Side-chain swaps in a minibinder for a helix-turn-helix protein

The starting design was a 67-residue minibinder that sat against its target, a helix-turn-helix domain-containing protein, in two main ways. Its first strand paired with a target strand, and its helix lay across a largely hydrophobic surface. All structures and outcomes here reflect how a computer model saw the interface, and none was measured in a lab.

Target sequence: MNTPAIPKTLPSAEDIALARESGRVLSTVLQTRAETQQIDFHDEKGAVRTVSIPTSALRLLLDVLTEIGQGNAVSIIPIHAELTTQEAADVLNVSRPFLVQLLEKGDIPFHKIGTHRRVRYQDVIAYKNRIDAERRKALDELAAQAQELGMGY

Starting binder sequence: SNKKYILTRRRGGNIYTADIIRRGDYWYIYIKRNGVELKSGKHRADSPYAEFLALDFGFAVLFAFAQ

The binder's helix presented a row of side chains from Tyr49 to Phe63. Near one end, binder His43 and Ser47 made hydrogen bonds to the target's Asp15, part of an acidic patch with Glu14. Each step below altered the binder and was compared with the working design, the best variant up to that point.

Step 1 put leucine in place of Phe59, and the modelled interface improved greatly. The phenylalanine had touched target Ile39, Ile53, Leu58 and Leu61, whereas leucine kept only Ile39. Lost contacts do not explain a gain, though the ring may have been too bulky for the helix to settle comfortably. Leu59 entered the working design.

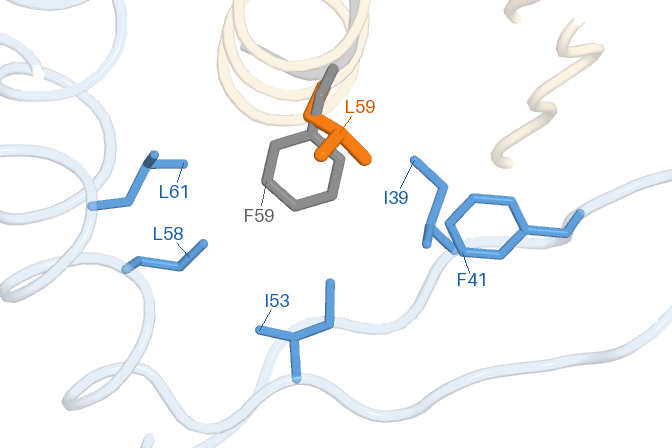
Leucine (orange) in place of binder Phe59 (gray), with target Ile39, Phe41, Ile53, Leu58 and Leu61 in blue. In every panel, a dashed line is a polar contact in that particular model; the text goes by what most predictions agree on, which may be fewer bonds.

Step 2 combined glutamate in place of Thr8 with tyrosine in place of His43, and was predicted to be strongly deleterious. Glutamate preserved the strand pairing but brought a negative charge close to target Asp40. Tyrosine stayed against target Glu14 and Leu18 but lost the hydrogen bond to Asp15. Either could have hurt, and neither was kept.

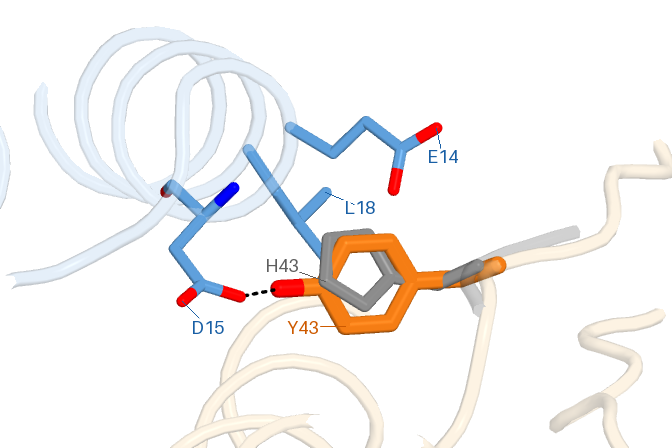
Tyrosine in place of binder His43, with target Glu14, Asp15 and Leu18.

Step 3, alanine in place of Asp56, was predicted to stabilize the complex. The aspartate had rested against target Leu61. Alanine met target Leu65 instead, as did binder Phe52. Burying a charge among leucines is costly, so a small nonpolar side chain probably suited this spot better. Ala56 was carried forward.

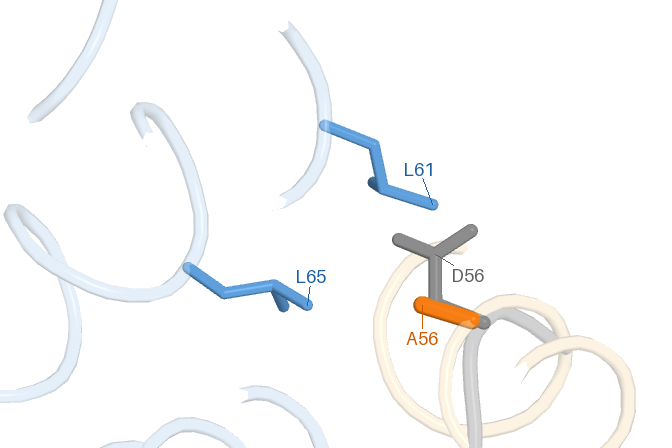
Alanine in place of binder Asp56, with target Leu61 and Leu65.

With leucine in place of Phe57 in step 4, the modelled interface deteriorated sharply. Both side chains reached target Leu18, Glu21 and Ser22, so the contacts leave the result unexplained. Perhaps a flat ring covered that stretch of helix more fully. Phe57 stayed.

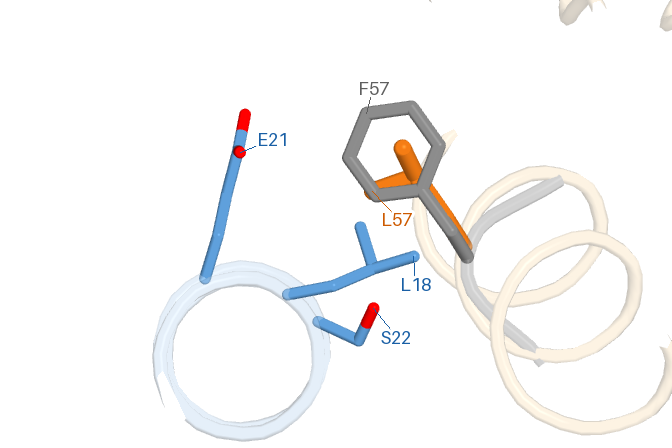
Leucine in place of binder Phe57, with target Leu18, Glu21 and Ser22.

Step 5 tried isoleucine in place of Thr8, which was predicted to be deleterious and was dropped. Isoleucine kept the backbone hydrogen bond with target Asp40 and lay against Asp40 and His42. It lacks threonine's hydroxyl, however, and the missing hydrogen bond to His42 may have been part of the cost.

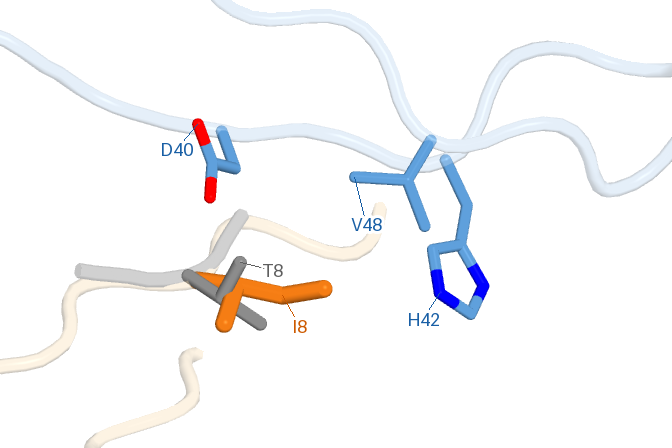
Isoleucine in place of binder Thr8, with target Asp40, His42 and Val48.

In step 6, histidine in place of Tyr49 was predicted to destabilize the complex. It retained the hydrogen bond to the backbone of target Thr9 and the contact with Pro11, but no longer reached Asp15 or Ile68. This suggests that the size of tyrosine mattered beyond its hydrogen bond. Tyr49 remained.

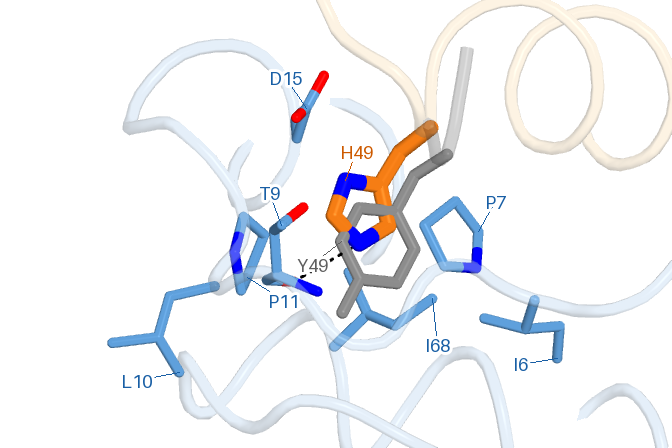
Histidine in place of binder Tyr49, with target residues including Thr9, Pro11, Asp15 and Ile68.

Step 7 paired histidine in place of Arg9 with tyrosine in place of Ala60, and was predicted to be highly deleterious. Arginine had made hydrogen bonds to target Gln37 and the Gln38 backbone, while alanine had nestled against target Val25 and Leu26. The variant could not be placed reliably on the target, leaving no new contacts to interpret. Crowding by tyrosine was plausible but unproven, and both swaps were discarded.

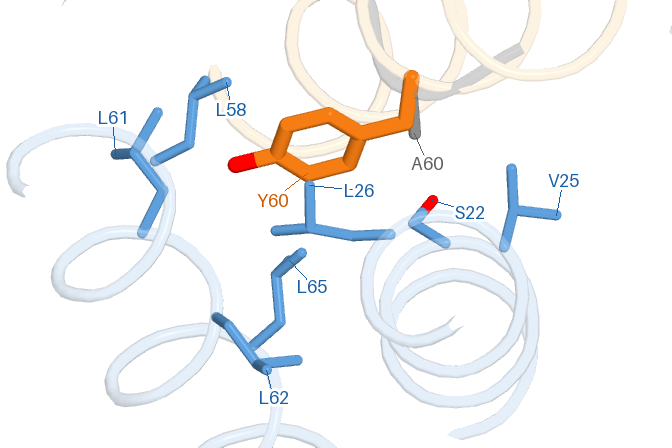
Tyrosine in place of binder Ala60, with target residues including Ser22, Val25, Leu26 and Leu61.

Step 8 put phenylalanine back in place of Leu59, and the modelled interface deteriorated greatly. The ring added target Ile53 to leucine's contact with Ile39, so once again touching more of the target did not mean fitting it better. The working design kept Leu59.

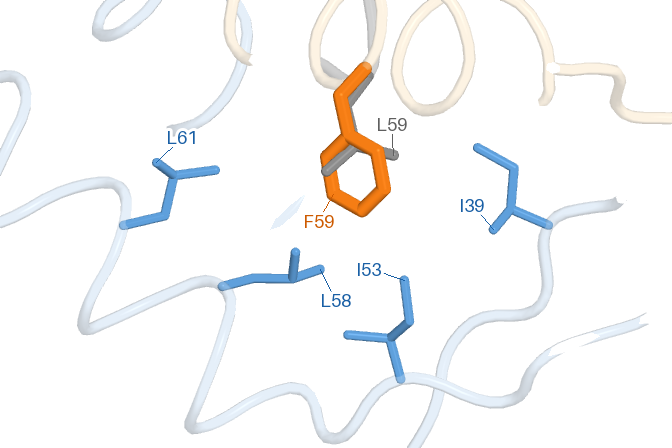
Phenylalanine in place of binder Leu59, with target Ile39, Ile53, Leu58 and Leu61.

Histidine in place of Arg44, in step 9, was predicted to be neutral. Arginine's packing against target Glu14 disappeared, but the hydrogen bond to that residue survived. That bond came from the binder's backbone, which may be why the side chain mattered little. Arg44 was left as it was.

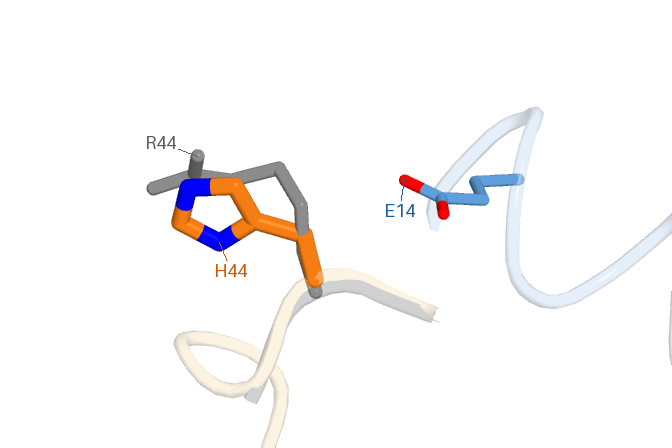
Histidine in place of binder Arg44, with target Glu14.

Step 10 placed glycine where Ala60 had been and was predicted to destabilize the complex severely. Without alanine's methyl group, the residue only grazed target Val25, Leu26 and Val29. Glycine also tends to loosen helices, so both packing and helix stability may have suffered. Alanine stayed.

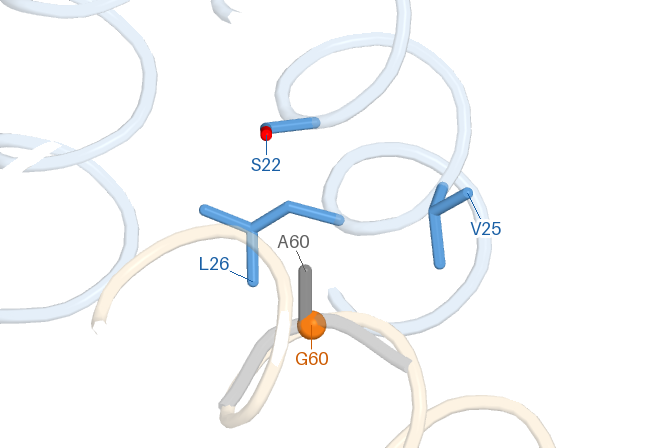
Glycine in place of binder Ala60, with target Ser22, Val25 and Leu26.

Step 11 brought tyrosine in place of Phe57 and leucine in place of Phe63, a pair predicted to be beneficial. Tyrosine kept an aromatic ring against target Leu18, Glu21 and Ser22. Leucine held on to target Val29 and Leu58 while giving up Gln37, Ile39 and Ile53. Elsewhere, binder Tyr49 gained target Leu10 and binder Val61 gained target Val25, as if the helix had settled a little differently. Neither swap could be credited alone, and both joined the working design.

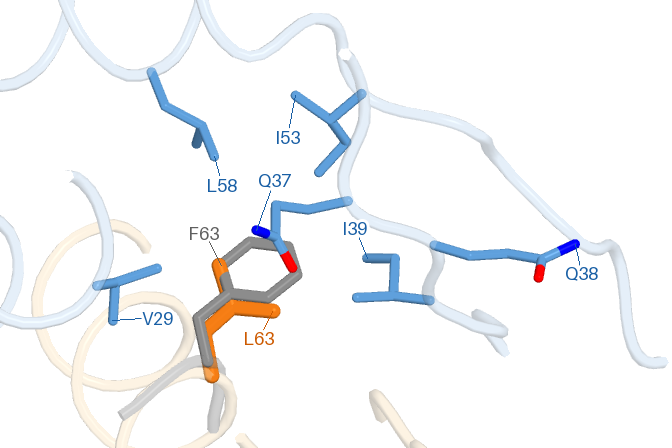
Leucine in place of binder Phe63, with target Val29, Gln37, Gln38, Ile39, Ile53 and Leu58.

In step 12, with aspartate in place of Leu59, the modelled interface deteriorated. Leucine by then touched both Ile39 and Ile53 of the target, while aspartate reached only Ile39. A charge was probably unwelcome among these hydrophobic side chains, and the swap was dropped.

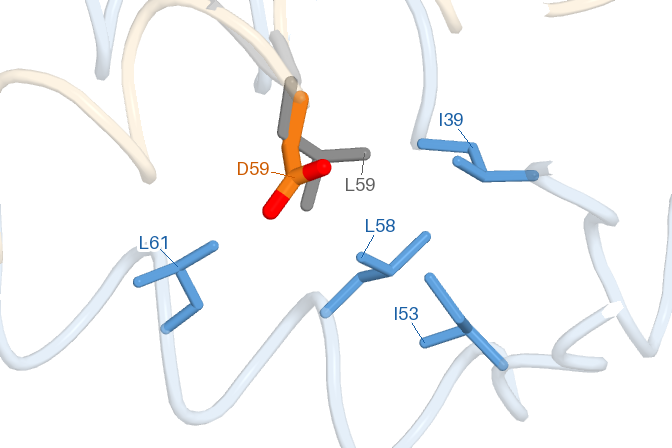
Aspartate in place of binder Leu59, with target Ile39, Ile53, Leu58 and Leu61.

Step 13 tried threonine in place of Ser47 with phenylalanine in place of Leu59, and was predicted to be deleterious. Threonine preserved the hydrogen bond to target Asp15 and added a contact with Ser12. The ring again extended to target Leu58 and Leu61, while binder Ala56 lost target Leu65. Earlier steps made phenylalanine the likelier cause. Neither swap was kept.

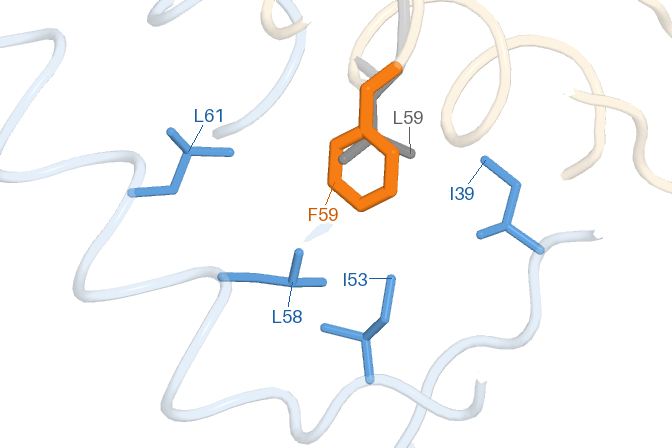
Phenylalanine in place of binder Leu59, shown with target Ile39, Ile53, Leu58 and Leu61.

Arginine in place of Thr8 and leucine in place of Ala60 made up step 14, which was predicted to destabilize the complex. Arginine kept the backbone pairing but lost threonine's hold on target His42. Leucine traded target Val25 for Ser22 and Leu61 while staying on Leu26, and its bulk may have nudged the helix. The effects could not be separated, and the pair was set aside.

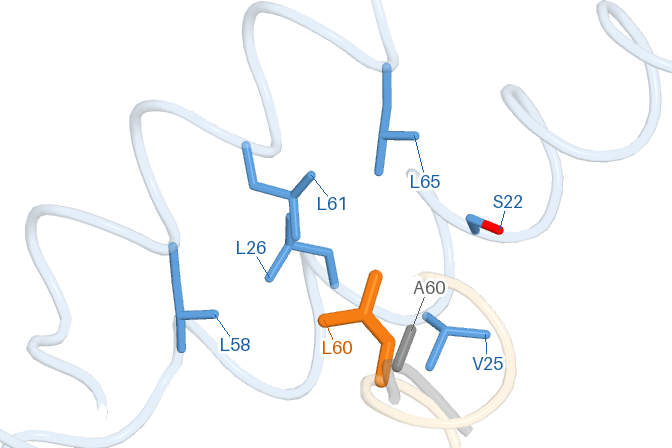
Leucine in place of binder Ala60, with target residues including Ser22, Val25, Leu26 and Leu61.

Step 15 introduced histidine in place of Ile6 and tyrosine in place of Leu63, and the modelled interface deteriorated markedly. Histidine met target His42 much as isoleucine had. Tyrosine added contacts with target Gln37 and Gln38, including a hydrogen bond to the Gln37 backbone, but binder Leu59 lost target Ile53 and binder Val61 lost target Val25. The ring may have disturbed its neighbors, although histidine could also have contributed. Both were rejected.

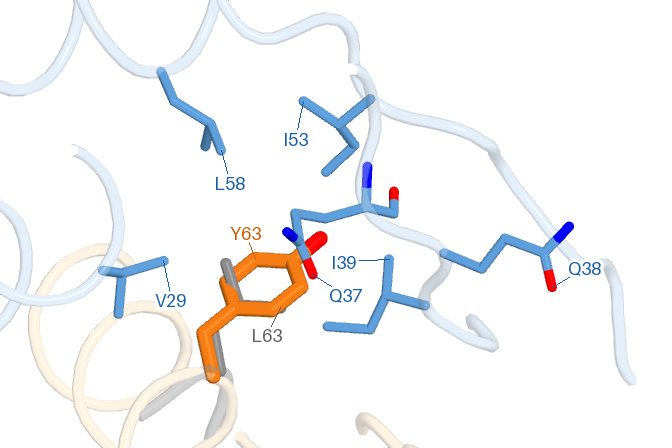
Tyrosine in place of binder Leu63, with target residues including Val29, Gln37, Gln38 and Leu58.

Step 16, phenylalanine in place of His43 with glycine in place of Ala64, was predicted to be strongly deleterious. Histidine had been making hydrogen bonds to target Glu14 and Asp15, whereas phenylalanine could form none and touched only Leu18. Binder position 64 merely brushed the target before and after, but glycine could have weakened the helix. The working design was unchanged.

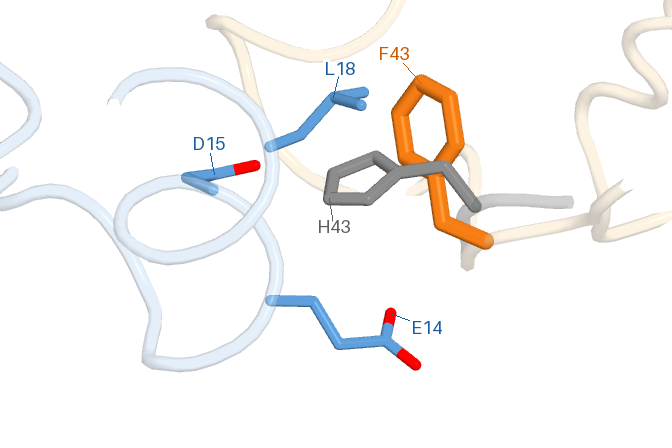
Phenylalanine in place of binder His43, with target Glu14, Asp15 and Leu18.

In step 17, lysine in place of Thr8 together with phenylalanine in place of His43 was predicted to destabilize the complex. Lysine maintained the hydrogen bonds with target Asp40 and His42, and binder Arg10 gained a salt bridge to that aspartate. Phenylalanine again gave up the bonds to the acidic patch, making it the more likely source of the loss. Neither was adopted.

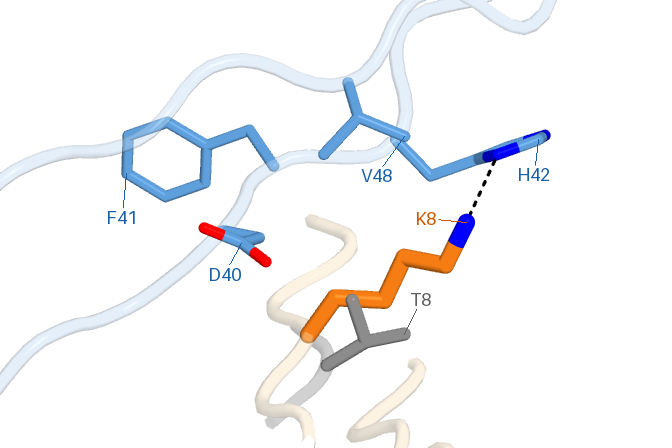
Lysine in place of binder Thr8, with target Asp40, Phe41, His42 and Val48.

Step 18 used histidine in place of Thr8 and phenylalanine in place of Leu59, and the modelled interface deteriorated steeply. Histidine lay against target Asp40, His42 and Val48 but lacked threonine's hydrogen bond to His42. Phenylalanine once more reached target Leu58 and Leu61. Both changes echoed earlier setbacks, and both were dropped.

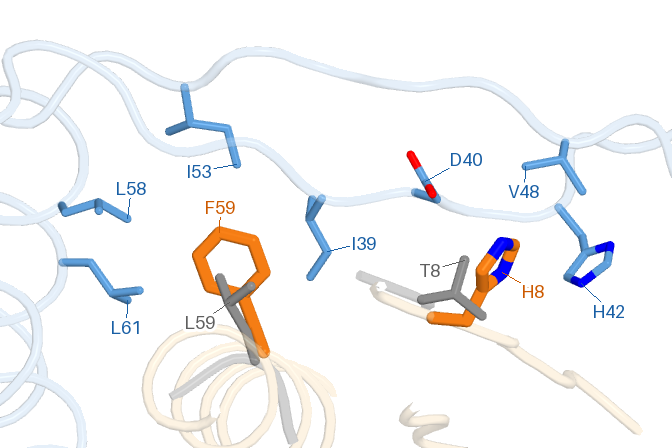
Histidine in place of binder Thr8 and phenylalanine in place of binder Leu59, with target residues including Asp40, His42, Val48, Leu58 and Leu61.

Step 19, valine in place of Ile6 and methionine in place of Leu7, was predicted to be neutral. Valine preserved the backbone pairing and contact with target His42. Methionine kept target Phe41 but lost Ile39, which binder Leu62 picked up. The strand seemed to tolerate these similar hydrophobic residues, but they were not carried forward.

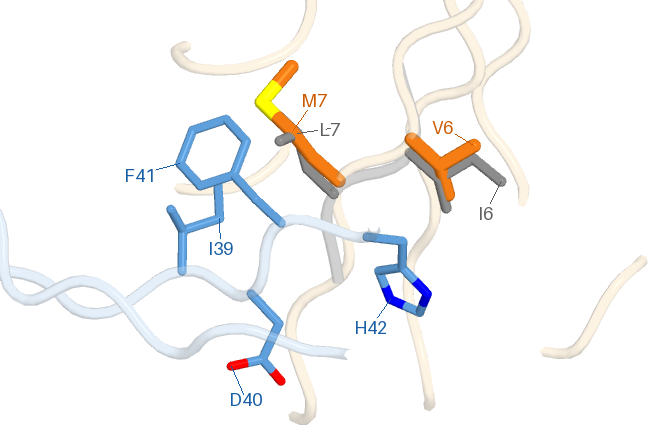
Valine in place of binder Ile6 and methionine in place of binder Leu7, with target Ile39, Asp40, Phe41 and His42.

The best variant overall was the working design from step 11, carrying Ala56, Tyr57, Leu59 and Leu63. Its interface was modelled with confidence and was greatly improved over the start.

Final binder sequence: SNKKYILTRRRGGNIYTADIIRRGDYWYIYIKRNGVELKSGKHRADSPYAEFLALAYGLAVLLAFAQ

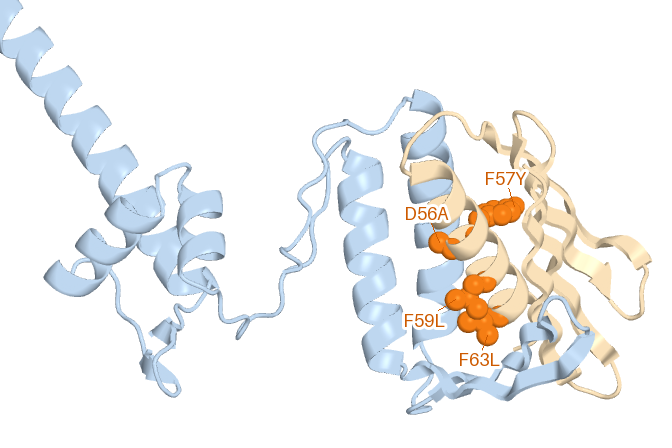
The final complex, with the target in pale blue, the binder in pale orange and the side chains that differ from the start as orange spheres.

Against this target, the predictions favored a binder helix with modest nonpolar side chains facing the hydrophobic surface: alanine at 56 and 60, and leucine at 59. They disfavored aspartate at 56 or 59, phenylalanine at 59 and glycine at 60. Larger residues at 60 and tyrosine at 63 also fared poorly, though only in paired swaps. Large rings were preferred elsewhere, with tyrosine ahead of histidine at 49 and phenylalanine well ahead of leucine at 57. Tyrosine at 57 and leucine at 63 were favored together.

Around that helix, the predictions favored keeping the polar contacts: binder Thr8 beside target His42 in the paired strands and, on the evidence of paired swaps, histidine over phenylalanine or tyrosine at binder position 43, facing target Glu14 and Asp15. Binder positions 6, 7 and 44 allowed some variation. Above all, they favored matching each side chain's size and polarity to its site, since extra bulk often added contacts without improving the modelled interface.